Side-chain replacements in a nanobody designed against a Paenibacillus NIPSNAP domain-containing protein

Target, the NIPSNAP domain-containing protein: MCIVFVEYRIDASYRLPYLEWSQRLRDDFPQVELYEGTDQPGLFVELWSGLSDEQYRFMRAVRTRKDEYAAEPGAWDGIDPERWASLGQWVPGGCAKIHIWQFQKVK

Starting nanobody (VHH): QLQLVESGGGLVQAGGSLRLSCTASGSIYAMAWFRQGPGKEREFVAVINWEDGKTYYVDSVKGRFTISRDNAKNTLYLQMNSLKSEDTAVYYCAAVSPYTPSTELYWGKGTRVTVSS

Structure prediction before any mutation:
Amino acid sequence: MCIVFVEYRIDASYRLPYLEWSQRLRDDFPQVELYEGTDQPGLFVELWSGLSDEQYRFMRAVRTRKDEYAAEPGAWDGIDPERWASLGQWVPGGCAKIHIWQFQKVK
Amino acid sequence: QLQLVESGGGLVQAGGSLRLSCTASGSIYAMAWFRQGPGKEREFVAVINWEDGKTYYVDSVKGRFTISRDNAKNTLYLQMNSLKSEDTAVYYCAAVSPYTPSTELYWGKGTRVTVSS
Repeated sequence: MCIVFVEYRIDASYRLPYLEWSQRLRDDFPQVELYEGTDQPGLFVELWSGLSDEQYRFMRAVRTRKDEYAAEPGAWDGIDPERWASLGQWVPGGCAKIHIWQFQKVK
Repeated sequence: QLQLVESGGGLVQAGGSLRLSCTASGSIYAMAWFRQGPGKEREFVAVINWEDGKTYYVDSVKGRFTISRDNAKNTLYLQMNSLKSEDTAVYYCAAVSPYTPSTELYWGKGTRVTVSS
């Protein structure tokens, strides 16, 4: 059992458009839960469950734009990579400051 | 419950101007305009922080649209100049209150803007 952890800060000036975007994300993907730091206003964490390794690699490549891995058509069936395009505009430092990791459950 | 009422939508020729208004019933942390064009997803247009008045715009409207506020009337404005057919949409007012939970969005019903060529 794995989870995918996505962490970023949102510029306070874009909080409102981010909250709107994040609600649509949660409406579209029951696999994700969203949290905001109780001591770190503007720090958000997405927790994803039930993603395949291929979906994780796809998400990491598209959202961070750091990997040479191309977002292959069909890697995440029915997903439009453009749905994440706005987020980097609201993150200070851009997509480079969107951190994505996969964690395995310790048995 | 924060209530938001938009007004000012209508039909306008390309190159024309229009001003939208949105009146809020309570305390505001930030207010914004969103729009949804035919067959498109809703998109962010502009936001204003209520306390310090800082504003941010989507690139496609910079230099043409101006968001502003009137604290005494608790009213948000969007001055839209040099309108293009691509600006045709239902425009929605949105707000976040300063009260807990500050993560809750409040929405108006929208006001329609149609830009004819």

The site centres on a target helix carrying Arg15, Leu16, Pro17, Leu19, Glu20 and Arg24, with Asp11, Ser13 and Tyr14 in the preceding loop. Binder Ala32, Phe34, Val47, Val96 and Leu105 surround target Leu16, while binder Glu41 and Arg42 form salt bridges with target Arg24 and Glu20, respectively.

All structures and changes in binding here are computed rather than measured. Numbering is sequential along each chain and follows no antibody scheme. Replacements are always in the binder, and each candidate is made from and compared with the template, meaning the best design so far.

1. Val96→Thr changes a CDR3 residue that rests against target Leu16. Predicted affinity rises, and this candidate becomes the template. Threonine keeps that contact with nearly the same branched shape. Its hydroxyl may suit a partly exposed position better than a methyl does, although no new hydrogen bond to the target appears.

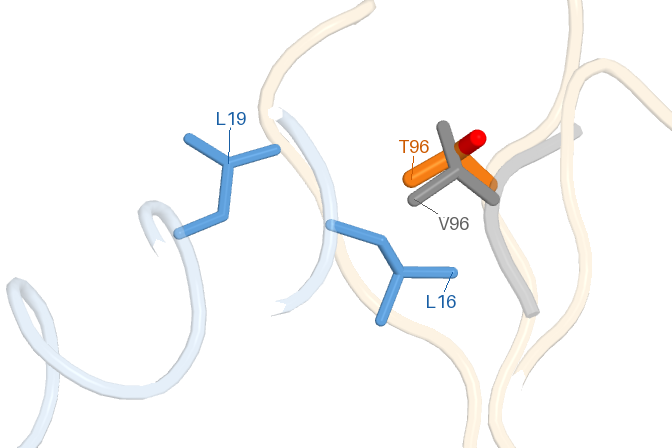
Val96→Thr near target Leu16 and Leu19, with the old side chain gray, the new one orange and target residues blue. Throughout, dashed lines are the polar contacts of just the one model drawn; some don't hold up in repeat predictions, and the text doesn't count them.

2. Ala94→Gln lengthens a side chain at the base of CDR3 that only grazes target Leu16. The candidate is a much poorer predicted binder. It cannot be placed reliably on the target, so its contacts are unknown, but there is probably too little room for a long polar group here.

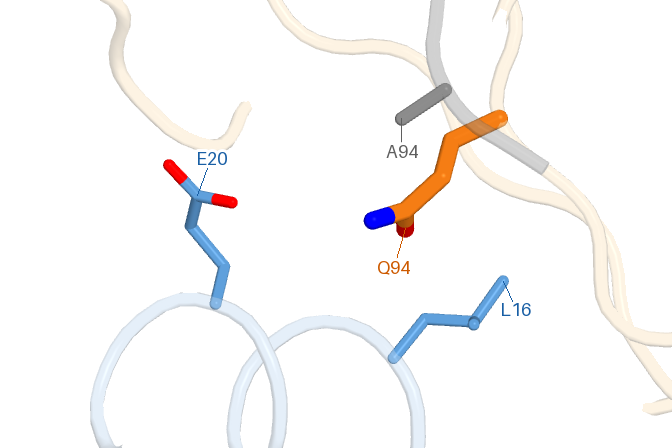
Ala94→Gln with target Leu16 and Glu20.

3. Asn49→Tyr/Tyr56→Ser/Ser102→Gln alters three positions. Asn49 lightly touches target Ala12 and Ser13, Tyr56 lies against target Ser13 and Tyr14 and hydrogen-bonds to the serine, and Ser102 brushes target Arg15, Leu19 and Glu36. Predicted affinity falls. No dependable pose emerges, and while lost packing at 56 is a plausible cause, the three effects cannot be separated.

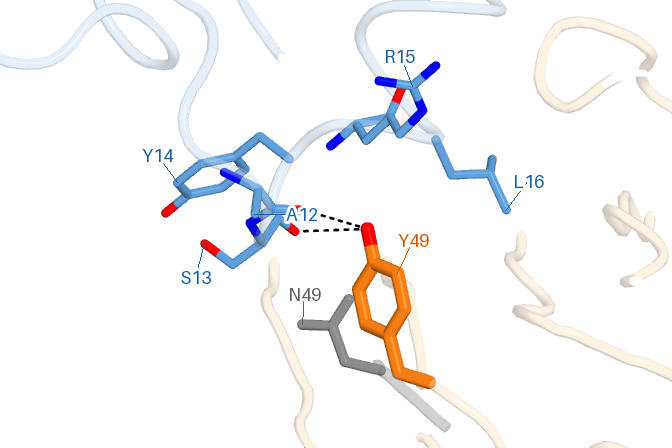
Asn49→Tyr beside target Ala12 through Leu16.

4. Ala32→Ile enlarges a residue whose methyl group sits directly against target Leu16. This is expected to reduce affinity sharply. The binding geometry becomes uncertain, perhaps because isoleucine fills space that the target leucine needs.

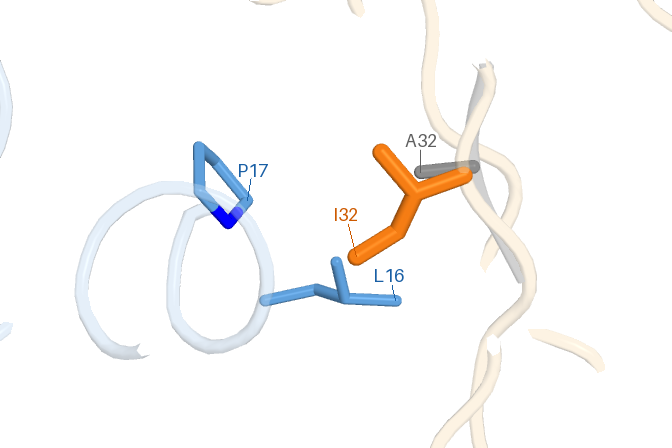
Ala32→Ile laid onto the template's pose, with target Leu16 and Pro17.

5. Next is Ala30→Thr/Ser102→Thr/Leu105→Ile. Ala30 just reaches target Leu16, Ser102 skims target Arg15, Leu19 and Glu36, and Leu105 packs against target Leu16, Leu19 and Glu20. Predicted affinity is essentially unchanged, so the template stays. Thr102 gains a backbone hydrogen bond with target Arg15, while Thr30 and Ile105 keep their predecessors' contacts. These modest changes seem tolerated, though small effects could be cancelling.

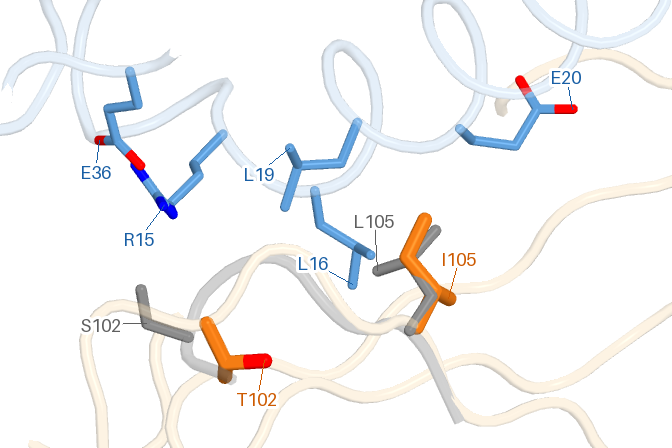
Leu105→Ile and Ser102→Thr with target Arg15, Leu16, Leu19, Glu20 and Glu36.

6. Ala32→Val adds two methyl groups to the alanine facing target Leu16. The result is a far poorer predicted binder, with no trustworthy pose. Valine and isoleucine are both hydrophobic and branch close to the backbone, so bulk or shape is the likely problem.

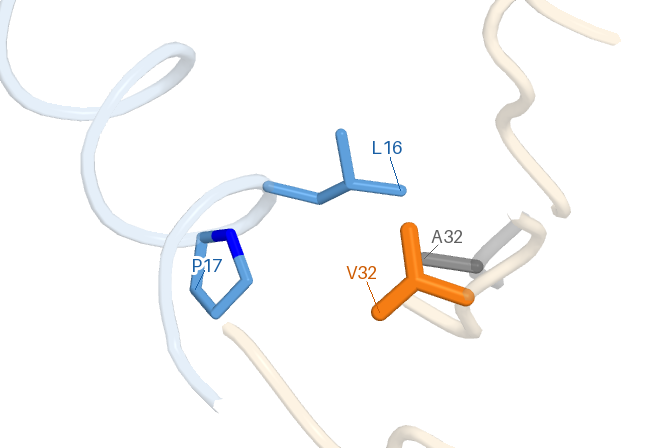
Ala32→Val next to target Leu16 and Pro17.

7. Tyr56→Arg replaces the aromatic residue at the end of CDR2 that packs against target Ser13 and Tyr14 and hydrogen-bonds to the former. Predicted affinity rises strongly, making this the template. Arginine preserves the same contacts, so they do not explain the gain. Its positive charge may complement nearby target Asp11, although this model shows no salt bridge between them.

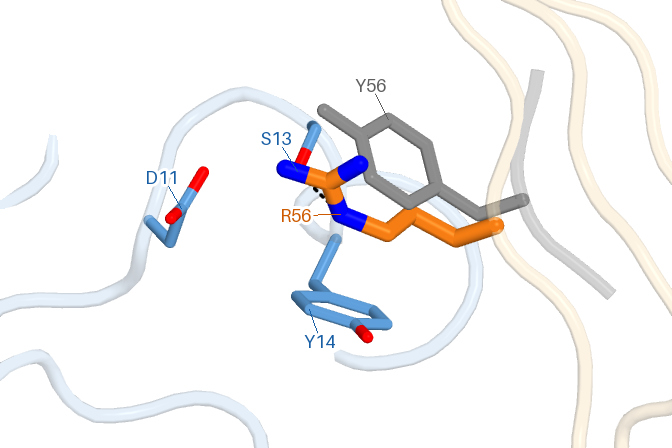
Tyr56→Arg with target Asp11, Ser13 and Tyr14.

8. Leu105→Asn puts an amide in CDR3 where leucine covers target Leu16, Leu19 and Glu20. A large fall in predicted affinity follows. Asn105 still touches target Leu16 and hydrogen-bonds to its backbone, but gives up the other two residues. Binder Arg56 trades its hydrogen bond to target Ser13 for a salt bridge with target Asp11, and binder Arg42 stops packing against target Glu20. The new polar interactions apparently cannot repay the lost packing.

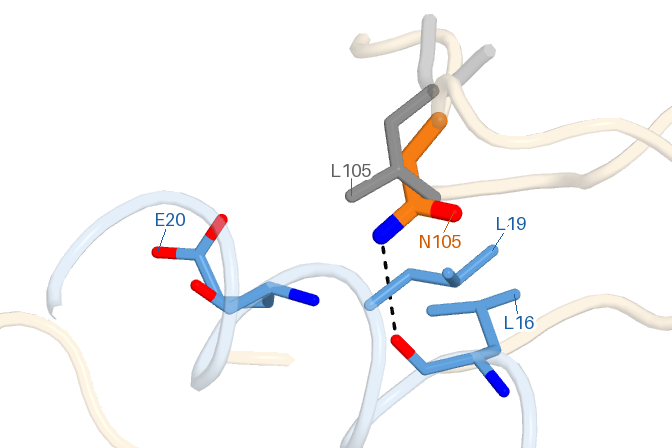
Leu105→Asn against target Leu16, Leu19 and Glu20.

9. Ala30→Thr/Arg56→Tyr/Leu105→Ile changes the alanine bordering target Leu16, the arginine on target Ser13 and Tyr14, and the leucine spanning target Leu16, Leu19 and Glu20. Together they are expected to reduce affinity greatly. Positions 30 and 105 keep their contacts, but Tyr56 retains only target Tyr14, and binder Glu41 loses a salt bridge with target Arg83. Suspicion falls on position 56, since the other two replacements were part of the neutral candidate 5.

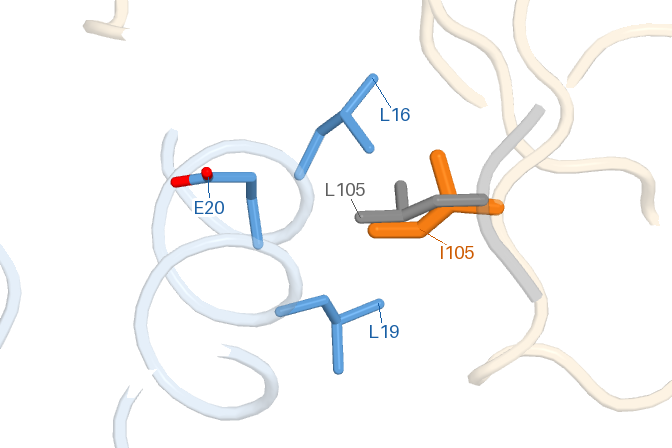
Leu105→Ile with target Leu16, Leu19 and Glu20.

10. Met31→Lys introduces a charge at the end of CDR1, where methionine has only marginal contact with target Leu16. Predicted affinity falls steeply, and the complex cannot be modelled with confidence. This position usually points into a nanobody's core, so lysine may disturb the fold beneath the binding face.

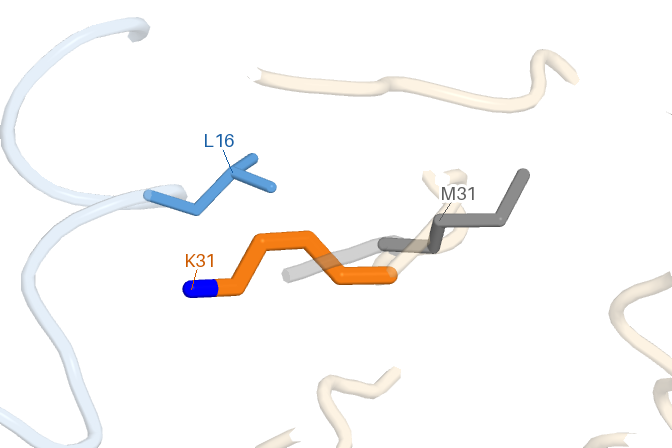
Met31→Lys laid onto the template's pose, with target Leu16.

11. Met31→Leu puts a branched hydrophobic side chain in place of the same methionine at the fringe of target Leu16. This candidate is a poorer predicted binder. Leu31 still hardly reaches the target, but binder Phe34 no longer packs against target Leu16, suggesting that a change of shape inside the domain shifts residues on its surface.

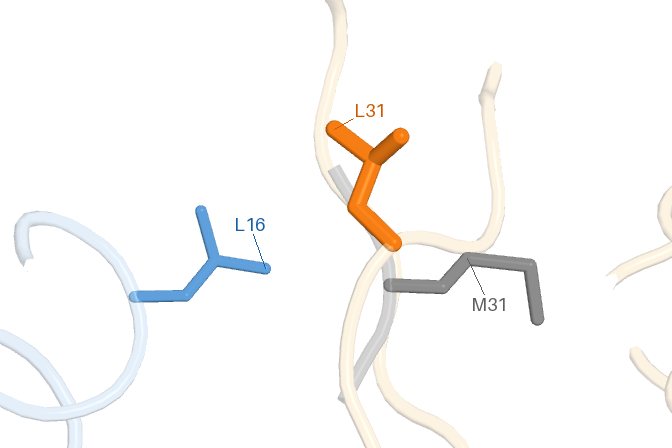
Met31→Leu near target Leu16.

12. Pro101→Lys replaces a CDR3 proline in glancing contact with target Arg15 and Glu36. Predicted affinity holds about level, and the replacement is not kept. Lysine only brushes target Arg15, so this side chain probably contributes little to the interface.

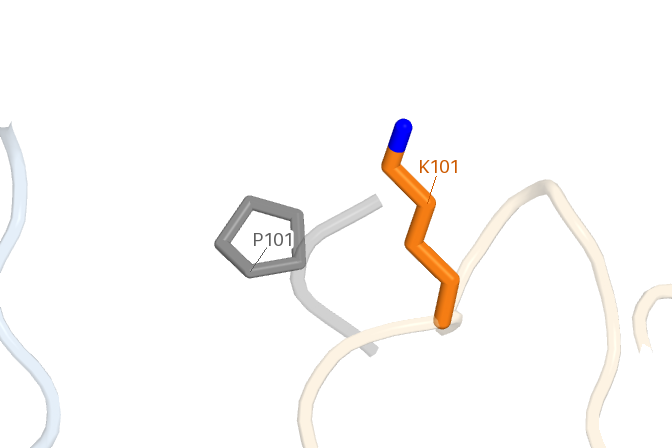
Pro101→Lys with the template laid onto the new pose and no target residue close enough to draw.

13. In Glu51→Lys/Ser102→Asp/Leu105→Ile, the outgoing Glu51 has no consistent target contact, Ser102 grazes target Arg15 and Leu19, and Leu105 lies across target Leu16, Leu19 and Glu20. The candidate is a better predicted binder, and all three replacements enter the template. Asp102 forms a salt bridge with target Arg15, Ile105 packs against only target Leu19 and Glu20, and Lys51 finds no steady partner. The new charge pair is the likeliest contributor, but no candidate tests it alone.

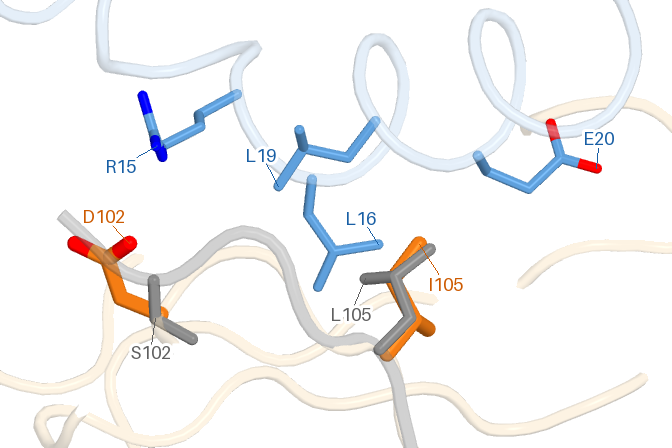
Leu105→Ile and Ser102→Asp with target Arg15, Leu16, Leu19 and Glu20.

14. Arg56→Leu substitutes a nonpolar side chain for the arginine that hydrogen-bonds to target Ser13 and lies along it and target Tyr14. Predicted affinity falls by a wide margin. Leucine keeps the packing but not the hydrogen bond, and the bridge from binder Glu41 to target Arg83 disappears. Simply covering this loop appears insufficient.

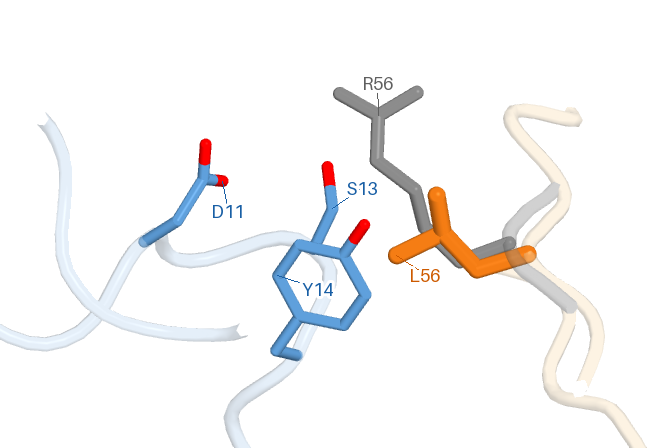
Arg56→Leu beside target Asp11, Ser13 and Tyr14.

15. Val47→Asp places a carboxylate where the template's valine rests on target Pro17. It is expected to reduce affinity severely. There is no reliable pose to inspect, but burying a charge against a proline ring would likely cost hydration without supplying a partner.

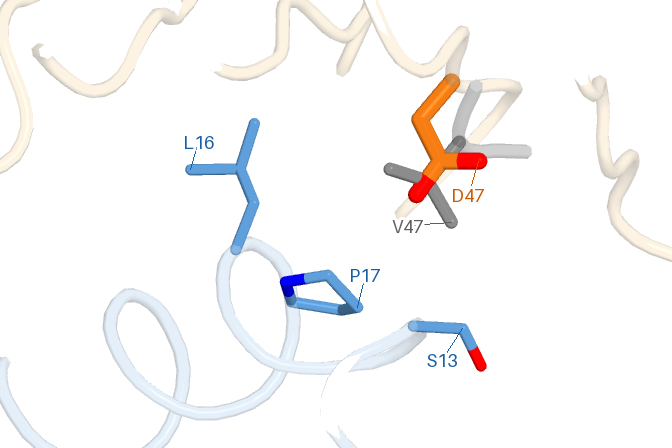
Val47→Asp with target Ser13, Leu16 and Pro17.

16. Val47→Thr/Arg56→Leu/Ala95→Arg changes the valine on target Pro17, the arginine on target Ser13 and Tyr14, and an alanine that scarcely meets target Leu16. This is a much poorer predicted binder. Thr47 and Arg95 keep the old contacts, while Leu56 holds only target Tyr14. Binder Asn49 gains packing against target Ser13 and binder Lys54 pairs with target Asp11, but binder Phe34 loses target Pro17 and binder Glu41 loses target Arg83. Arg56→Leu alone could account for the fall, leaving the other two replacements unresolved.

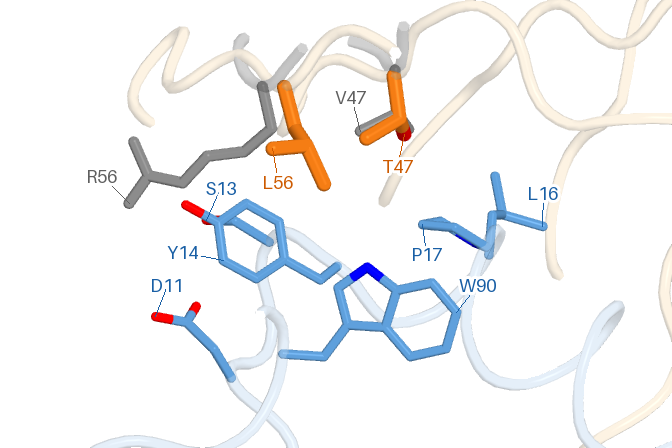
Arg56→Leu and Val47→Thr with target Asp11, Ser13, Tyr14, Leu16, Pro17 and Trp90.

17. Arg56→Tyr, on its own, restores the starting residue where arginine contacts target Ser13 and Tyr14. Predicted affinity falls markedly. Tyrosine reproduces both the packing and the hydrogen bond, though binder Lys54 loses contact with target Ser13. As in candidate 7, arginine's advantage seems to lie in something beyond those contacts, possibly its charge.

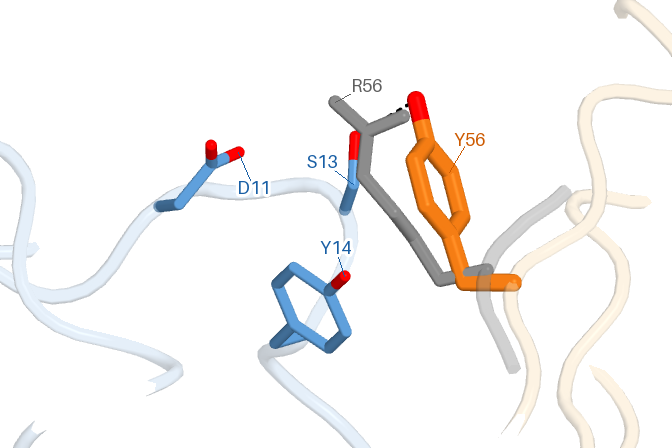
Arg56→Tyr near target Asp11, Ser13 and Tyr14.

18. Ala32→Ile/Arg56→Met/Thr96→Phe enlarges two residues that touch target Leu16 and removes the charge beside target Ser13 and Tyr14. The combination is a far poorer predicted binder and yields no convincing pose. Crowding around target Leu16 is plausible, but Ala32→Ile is already very costly alone, so little can be concluded about Met56 or Phe96.

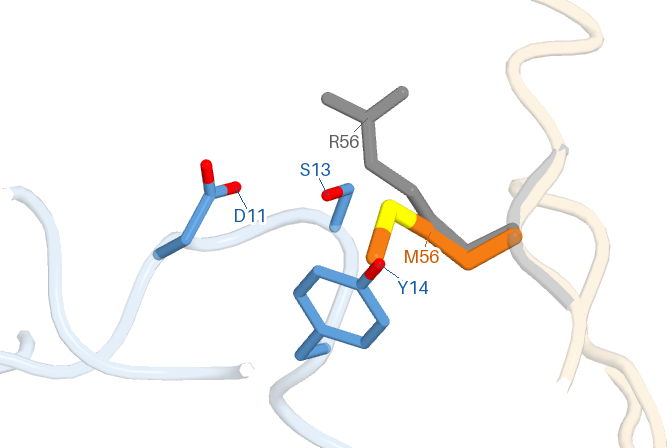
Arg56→Met laid onto the template's pose, with target Asp11, Ser13 and Tyr14.

The best design overall is candidate 13, which differs from the start by Glu51→Lys/Tyr56→Arg/Val96→Thr/Ser102→Asp/Leu105→Ile. It is a far better predicted binder than the starting nanobody, and its interface is modelled with moderate confidence.

Final nanobody: QLQLVESGGGLVQAGGSLRLSCTASGSIYAMAWFRQGPGKEREFVAVINWKDGKTRYVDSVKGRFTISRDNAKNTLYLQMNSLKSEDTAVYYCAATSPYTPDTEIYWGKGTRVTVSS

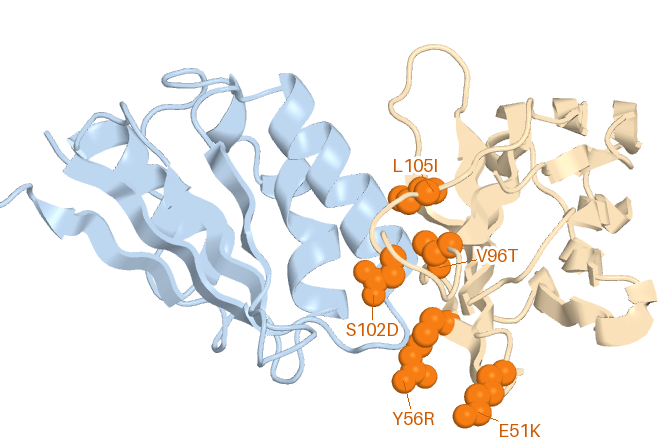
The whole final complex, with the target pale blue, the binder pale orange and side chains that differ from the start as orange spheres.

Against this target, the predictions favor a snug, mostly nonpolar surface for the helix. Binder Ala32, Phe34 and Thr96 receive target Leu16, with a small side chain preferred at 32 and threonine preferred over valine at 96. Binder Phe44 and Val47 cover target Pro17, leucine or isoleucine at 105 covers target Leu19 and Glu20, and binder Trp107 also rests on that glutamate.

Around this patch they favor suitably placed charges. Binder Arg56, beside target Ser13 and Tyr14, has the clearest support, far outperforming tyrosine and leucine. Binder Asp102 pairs with target Arg15, binder Arg42 with target Glu20, and binder Glu41 with target Arg24 and Arg83, although none of these pairs is tested in isolation.

The predictions argue against branched bulk at 32, glutamine at 94, aspartate at 47, asparagine at 105, and lysine or leucine in place of Met31. They also caution against trading hydrophobic packing for a hydrogen bond, or assuming that a residue with little target contact is free to change.